Target, Escherichia coli 7-methyl-GTP pyrophosphatase: MPKLILASTSPWRRALLEKLQISFECAAPEVDETPRSDESPRQLVLRLAQEKAQSLASRYPDHLIIGSDQVCVLDGEITGKPLTEENARLQLRKASGNIVTFYTGLALFNSANGHLQTEVEPFDVHFRHLSEAEIDNYVRKEHPLHCAGSFKSEGFGITLFERLEGRDPNTLVGLPLIALCQMLRREGKNPLMG

Starting nanobody binder, numbered sequentially: EVQLVESGGRLVRTGGSLRLSCAASGLTFSSTIMSWFRQAPGKEREVVADINKDGTETWHADFVKGRFTISRDNAKNTVYLQMNSLKPEDTAVYYCARLSPYTTDDYSHWGQGTQVTVSS

The two are predicted to dock like this:
Amino acid sequence: MPKLILASTSPWRRALLEKLQISFECAAPEVDETPRSDESPRQLVLRLAQEKAQSLASRYPDHLIIGSDQVCVLDGEITGKPLTEENARLQLRKASGNIVTFYTGLALFNSANGHLQTEVEPFDVHFRHLSEAEIDNYVRKEHPLHCAGSFKSEGFGITLFERLEGRDPNTLVGLPLIALCQMLRREGKNPLMG
Amino acid sequence: EVQLVESGGRLVRTGGSLRLSCAASGLTFSSTIMSWFRQAPGKEREVVADINKDGTETWHADFVKGRFTISRDNAKNTVYLQMNSLKPEDTAVYYCARLSPYTTDDYSHWGQGTQVTVSS
């Protein structure tokens, strides 16, 4: 059975993959994350996921290589990290009463035979209407300045939502595990059989 | 290949000062946002400070505000953490990390960490 590589050194993605209870190694991918001018959010995360997995192919022959990346989208535009309290408040004002969609790309590349599986999975975060005081207090309490979209769904951000809508809650966090298990089964690597 | 190498961690007494360095290679450093994290035994990694591409904007966690200062020297591909008024609760492994401005995949590259120990 081919060995498994996660093309990420993120402790959060490692922790998500550990839920599958299969052996894997992590390695840093090489990719230019800059959006291209004609690239939709779905096209961007698809490209990044694929390029991350394939960037490790020459160093890891005979492996299954997992690539993934994610963007936060509001009103059709990629919403990055705010970096200041003022920008965080602006992002949350735009999100108030609105739907923030996360698009997560997933790629599984078999470096032994070149077989590539890819998927883009959306996850919708439905915000309730937020007052200015609620926005100010959330930013002060959570300090979400390094979080795309100015909130942490795994933290205090749950207080901002009306509902969450998606296939897999792990997708919102950063790795579509249900989809990944399907890809792994197609490669003969069923976590329930290992 | 991208590498981040932290240095400067050591044992210091309460109230002391320490400067950590993180040398970066294999990337265009002046186009990256950099962060310092720490992880105490038995705890999750937590963000300590962020700095934008040119060093004009910084953020510091409340538990270090006024005591720690992040800075960078883009000519030397290095980010620093100046740590003053150290407390025993600052004892941790300190990591630098590269932040992506466009995606939620924040920390695609991490250093190996440097141990800071603050004695009573």

Every structure and outcome here comes from computational prediction, and none has been measured experimentally.

## Trial 1: position 33

Problem: Binder Ile33, in CDR1, rests against target Leu83. What does p.Ile33Glu do?

Solution: Predicted affinity falls. Glu33 only grazes Leu83, probably because a carboxylate is a poor partner for leucine.

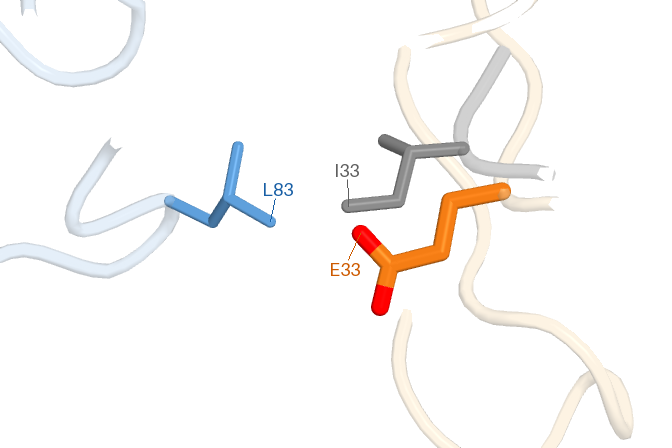
The p.Ile33Glu site with target Leu83 (old side chain gray, new orange, target blue). Dashes in these pictures mark polar contacts in a single prediction; the text follows the consensus of the predictions, so the two can differ.

## Trial 2: positions 32 and 106

Problem: Binder Thr32 (CDR1) has no stable contact, while Asp106 (CDR3) forms a salt bridge with target Lys81. How does p.Thr32Tyr/p.Asp106Glu fare?

Solution: It comes out ahead in the prediction and becomes the best design so far. Tyr32 hydrogen-bonds to the backbone of target Val31, and Glu106 trades Lys81 for target Trp12. Longer reach may help at either position.

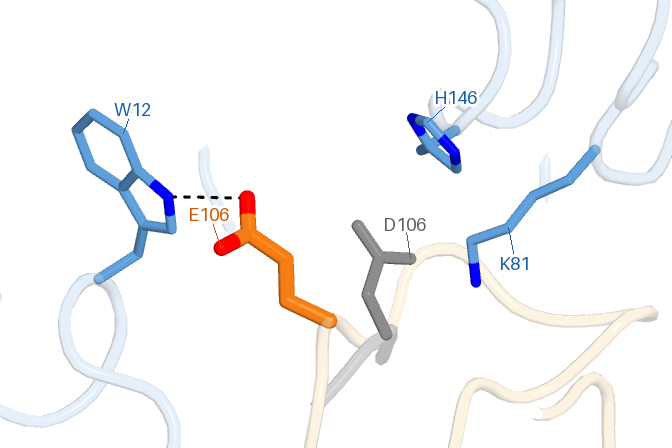
The p.Asp106Glu site with target Trp12, Lys81 and His146.

## Trial 3: positions 102 and 103

Problem: In CDR3, Tyr102 touches target Thr34 and Pro35, and Thr103 hydrogen-bonds to target Glu33, Asp69 and Lys81. What follows from p.Tyr102Trp/p.Thr103Trp?

Solution: Predicted affinity falls sharply. The binder shifts, with Trp102 against target Pro35 and Ile78, and Trp103 against target Arg13, Asp69 and Gln70. The threonine's hydrogen bonds vanish, and the rings may be too bulky together.

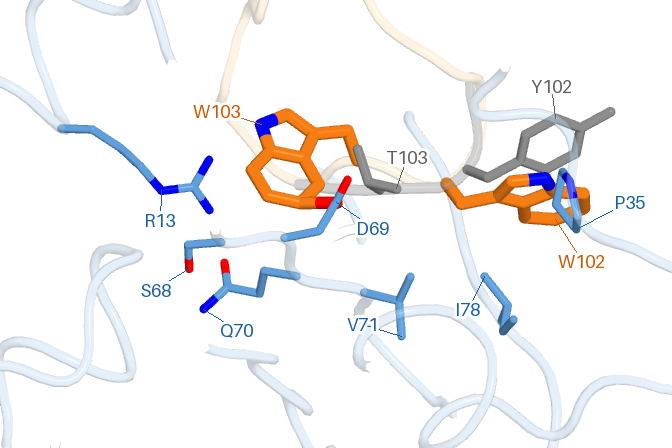
The p.Tyr102Trp/p.Thr103Trp sites with target Arg13, Pro35, Asp69, Gln70 and Ile78.

## Trial 4: position 106

Problem: Binder Glu106 lies against target Trp12. What does the reversion p.Glu106Asp do?

Solution: It probably comes out behind in the prediction, although Asp106 touches and hydrogen-bonds to Trp12. This tentatively credits Glu106 in trial 2, for reasons the contacts leave unclear.

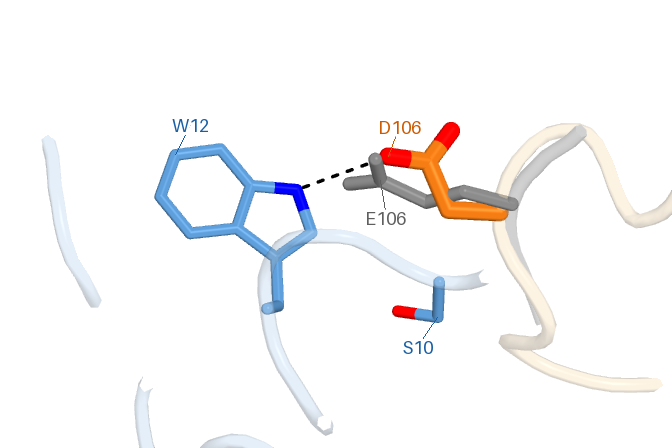
The p.Glu106Asp site with target Ser10 and Trp12.

## Trial 5: positions 99 and 106

Problem: In CDR3, Leu99 touches target Lys81 and His146, and Glu106 touches target Trp12. What about p.Leu99Phe/p.Glu106Asp?

Solution: Predicted affinity is about level, and neither mutation is kept. Phe99 retains leucine's partners, while Asp106 forms a salt bridge with Lys81. Phenylalanine may offset the reversion's probable cost.

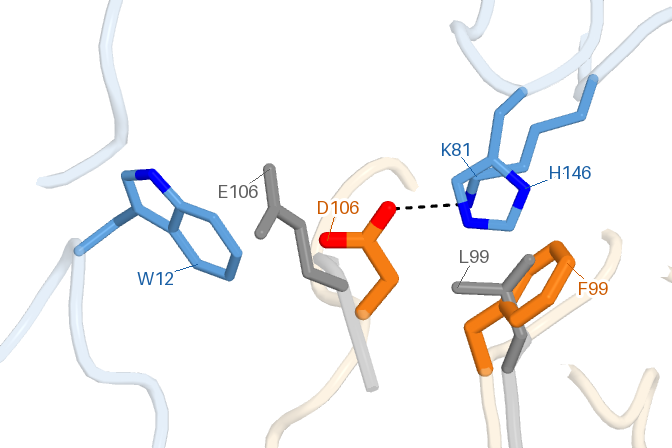
The p.Leu99Phe/p.Glu106Asp sites with target Trp12, Lys81 and His146.

## Trial 6: positions 59 and 101

Problem: Binder Trp59 (CDR2) touches target Leu145, and Pro101 (CDR3) shares a backbone hydrogen bond with target Lys81. How does p.Trp59Ser/p.Pro101Gln compare?

Solution: The pair is expected to hurt. Ser59 bonds instead to target Leu83's backbone, and Gln101's backbone to target Glu33. Losing either aromatic surface or proline's rigidity could be responsible.

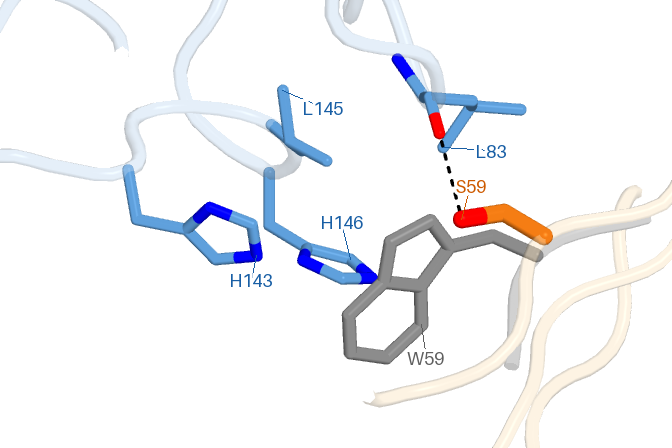
The p.Trp59Ser site with target Leu83, His143, Leu145 and His146.

## Trial 7: position 27

Problem: Binder Leu27, in CDR1, makes no lasting target contact. Does p.Leu27Val matter?

Solution: Predicted affinity falls. Val27 has no lasting contact either, but binder Tyr32 loses its bond to target Val31, suggesting an indirect effect on loop shape.

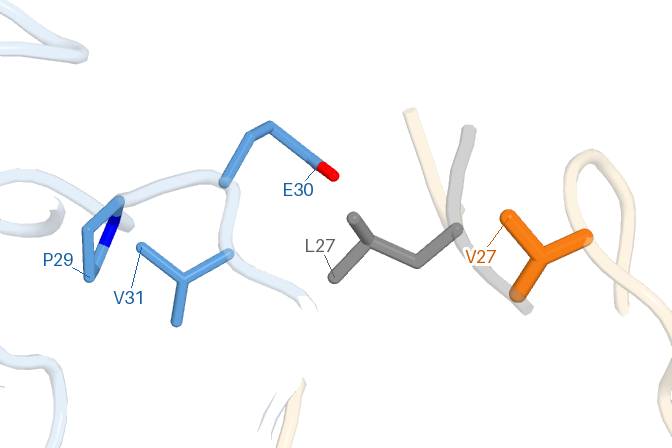
The p.Leu27Val site with target Pro29, Glu30 and Val31.

## Trial 8: position 104

Problem: Binder Thr104, in CDR3, hydrogen-bonds to target Gln70 and nestles against it, Val71 and Phe102. What does p.Thr104Ser do?

Solution: Serine comes out behind in the prediction. It still bonds to Gln70 but loses Val71 and Phe102, probably for want of threonine's methyl group.

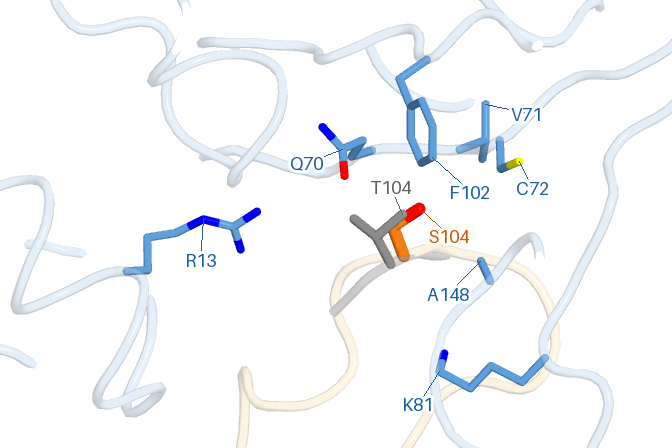
The p.Thr104Ser site with target Gln70, Val71 and Phe102.

## Trial 9: positions 31 and 104

Problem: Binder Ser31 (CDR1) hydrogen-bonds to target Thr34, and binder Thr104 meets target Gln70, Val71 and Phe102. How does p.Ser31Ile/p.Thr104Gln fare?

Solution: Predicted affinity falls steeply. Ile31 finds no stable partner, and Gln104 keeps Gln70 but exchanges Val71 and Phe102 for target Ala148. The lost bond and lost packing could both contribute.

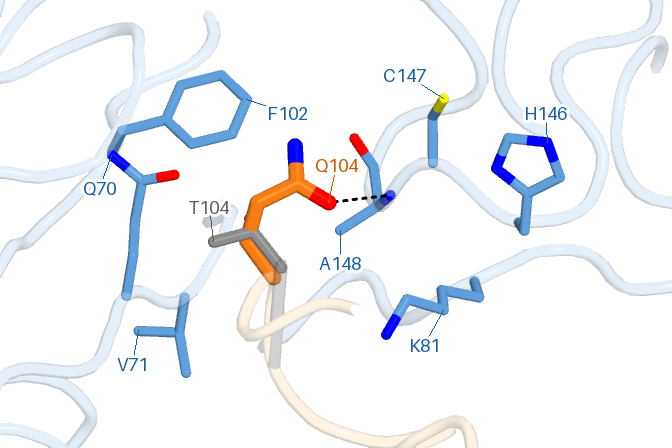
The p.Thr104Gln site with target Gln70, Val71, Phe102 and Ala148.

## Trial 10: position 50

Problem: Binder Asp50, in CDR2, touches target Leu83 and hydrogen-bonds to target His146. What about p.Asp50His?

Solution: Predicted affinity rises, and the mutation is kept. His50 touches only Leu83, while binder Trp59 gains target Thr84 and Glu85. Removing a negative charge beside leucine may be the benefit.

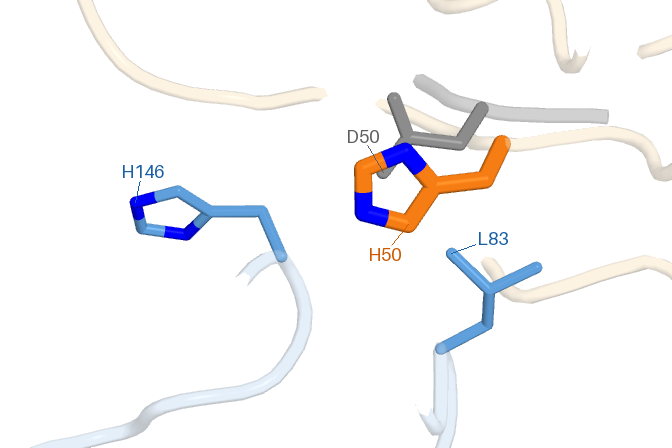
The p.Asp50His site with target Leu83 and His146.

## Trial 11: position 108

Problem: Binder Ser108, in CDR3, just brushes target Thr9. What follows from p.Ser108Asp?

Solution: It comes out far behind in the prediction. Asp108's backbone bonds to Thr9, but its charge sits near target Glu33 and the binder shifts, plausibly through repulsion.

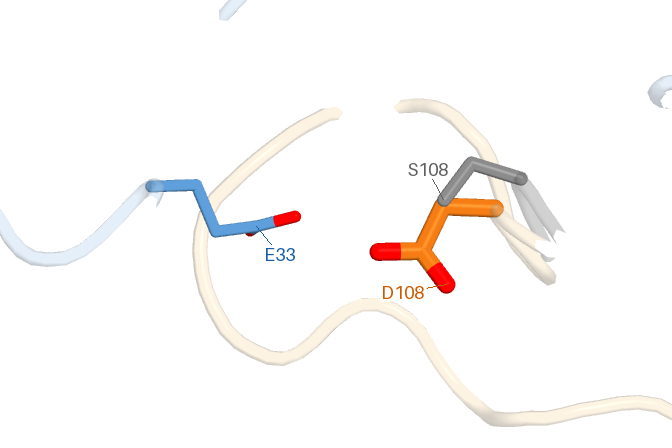
The p.Ser108Asp site with target Glu33, the old binder overlaid on the new pose.

## Trial 12: positions 100 and 107

Problem: In CDR3, Ser100 hydrogen-bonds to target Glu33 and Lys81, and Tyr107 touches target His146. What does p.Ser100Pro/p.Tyr107Phe do?

Solution: The pair is expected to help and is carried forward. Pro100 keeps the backbone bond to Lys81, Phe107 keeps His146, and binder Thr103 takes over bonding to Glu33. Proline may stiffen the loop usefully, but neither mutation is tested alone.

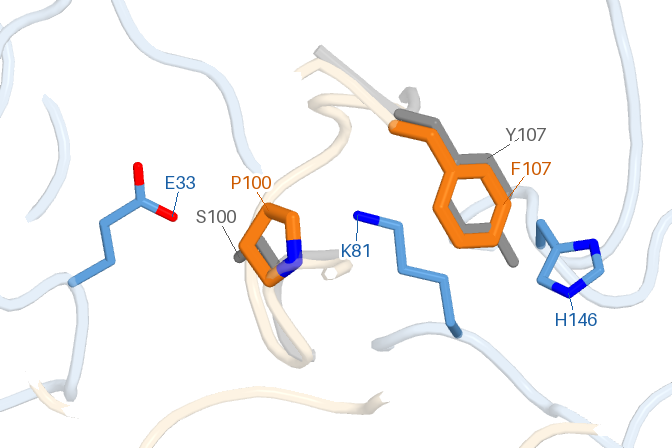
The p.Ser100Pro/p.Tyr107Phe sites with target Glu33, Lys81 and His146.

## Trial 13: positions 50 and 103

Problem: Binder His50 touches target Leu83, while binder Thr103 contacts target Glu33, Asp69 and Lys81. How does p.His50Asp/p.Thr103Ser compare?

Solution: Predicted affinity falls slightly. Asp50 regains target His146, and Ser103 keeps only the backbone bond to Lys81. Either the returning charge or the reduced contact could explain this.

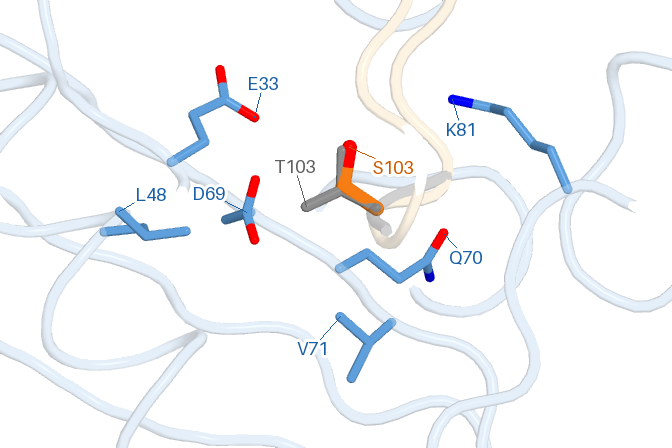
The p.Thr103Ser site with target Glu33, Asp69 and Lys81.

## Trial 14: position 50

Problem: Binder His50 contacts only target Leu83. What does p.His50Asn do?

Solution: Predicted affinity rises, making this the best design so far. Asn50 touches target Leu83 and His146, hydrogen-bonding to the former's backbone and to the latter. An amide seems to offer aspartate's polar fit without its charge.

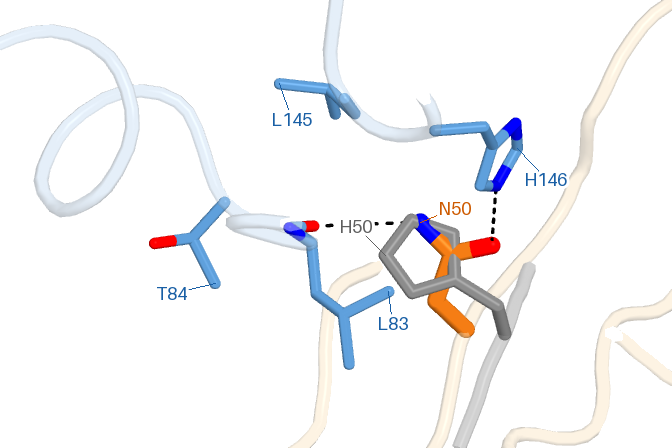
The p.His50Asn site with target Leu83 and His146.

## Trial 15: positions 104 and 106

Problem: Binder Thr104 meets target Gln70, Val71 and Phe102, and binder Glu106 hydrogen-bonds to target Trp12. What about p.Thr104Glu/p.Glu106Phe?

Solution: The prediction barely moves, and the pair is not kept. Glu104 forms salt bridges with target Arg13 and Lys52, though near target acids Glu33 and Asp69. Phe106 lies against target Thr9 and Ser10. These new contacts may balance the lost ones.

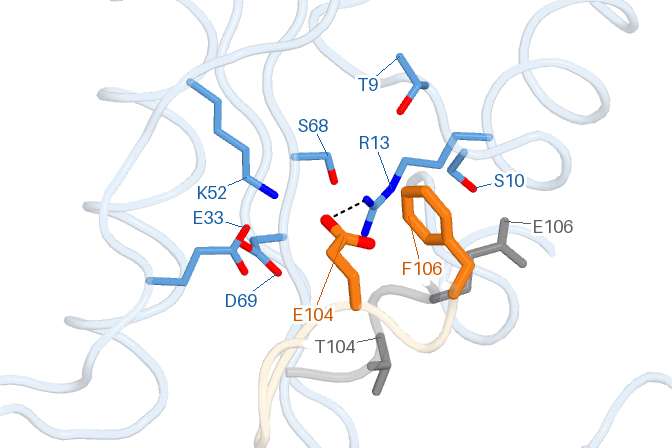
The p.Thr104Glu/p.Glu106Phe sites with target Thr9, Ser10, Arg13 and Lys52.

## Trial 16: position 104

Problem: Binder Thr104 still contacts target Gln70, Val71 and Phe102. How does p.Thr104Ser fare on the best design so far?

Solution: As in trial 8, it is expected to hurt. Ser104 holds Gln70 but loses both hydrophobic partners, strengthening the case for the methyl group.

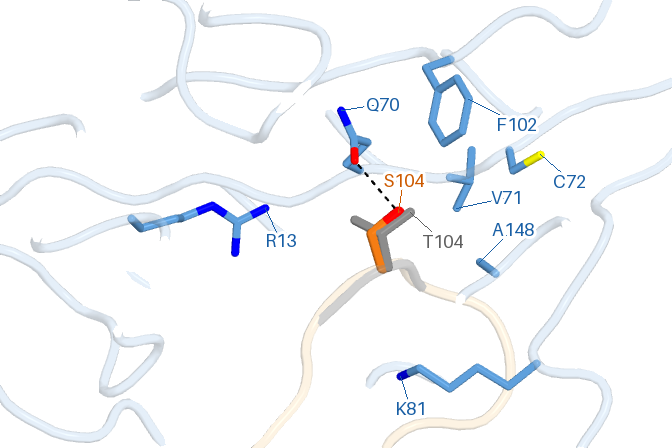
The p.Thr104Ser site with target Gln70, Val71 and Phe102.

## Trial 17: position 105

Problem: Binder Asp105, in CDR3, forms salt bridges with target Arg13 and Lys52, close to target Asp69. What does p.Asp105Asn do?

Solution: Predicted affinity is essentially unchanged, so aspartate stays. Asn105 hydrogen-bonds to target Arg13, Glu33 and Asp69. Those bonds and reduced repulsion may compensate for the salt bridges.

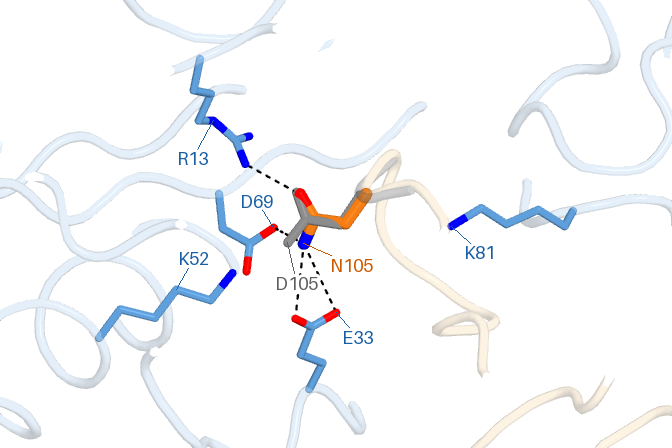
The p.Asp105Asn site with target Arg13, Glu33, Lys52 and Asp69.

## What the predictions favor

The overall best design comes from trial 14: EVQLVESGGRLVRTGGSLRLSCAASGLTFSSYIMSWFRQAPGKEREVVANINKDGTETWHADFVKGRFTISRDNAKNTVYLQMNSLKPEDTAVYYCARLPPYTTDEFSHWGQGTQVTVSS

It carries p.Thr32Tyr/p.Asp50Asn/p.Ser100Pro/p.Asp106Glu/p.Tyr107Phe and comes out far ahead of the start in the prediction, with a confidently modelled interface.

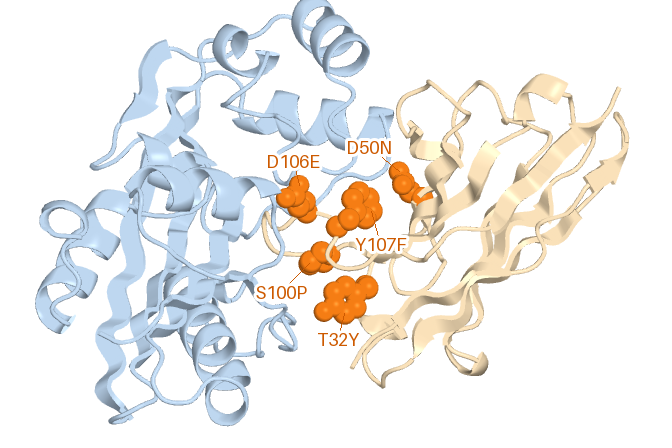
The final complex, with the target pale blue, the binder pale orange and side chains that differ from the start as orange spheres.

CDR3 carries most of the modelled interface, with its backbone bonding to target Lys81 and Gln70. The predictions favor threonine over serine at binder position 104, where it combines hydrogen bonding with hydrophobic packing, although glutamate there is tolerated alongside Phe106. They also favor binder Pro100 and Phe107 as a pair, and probably glutamate over aspartate at 106. Position 105 accepts either aspartate or asparagine.

A second patch surrounds target Leu83 and His146. Here the predictions favor hydrophobic Ile33 and neutral, hydrogen-bonding Asn50 on the binder, whose aromatic Trp59 covers the neighboring surface.

On the binder, they argue against acids at 33, 50 and 108, shortening Leu27, and paired tryptophans at 102 and 103. The combinations p.Trp59Ser/p.Pro101Gln and p.Ser31Ile/p.Thr104Gln are also expected to hurt.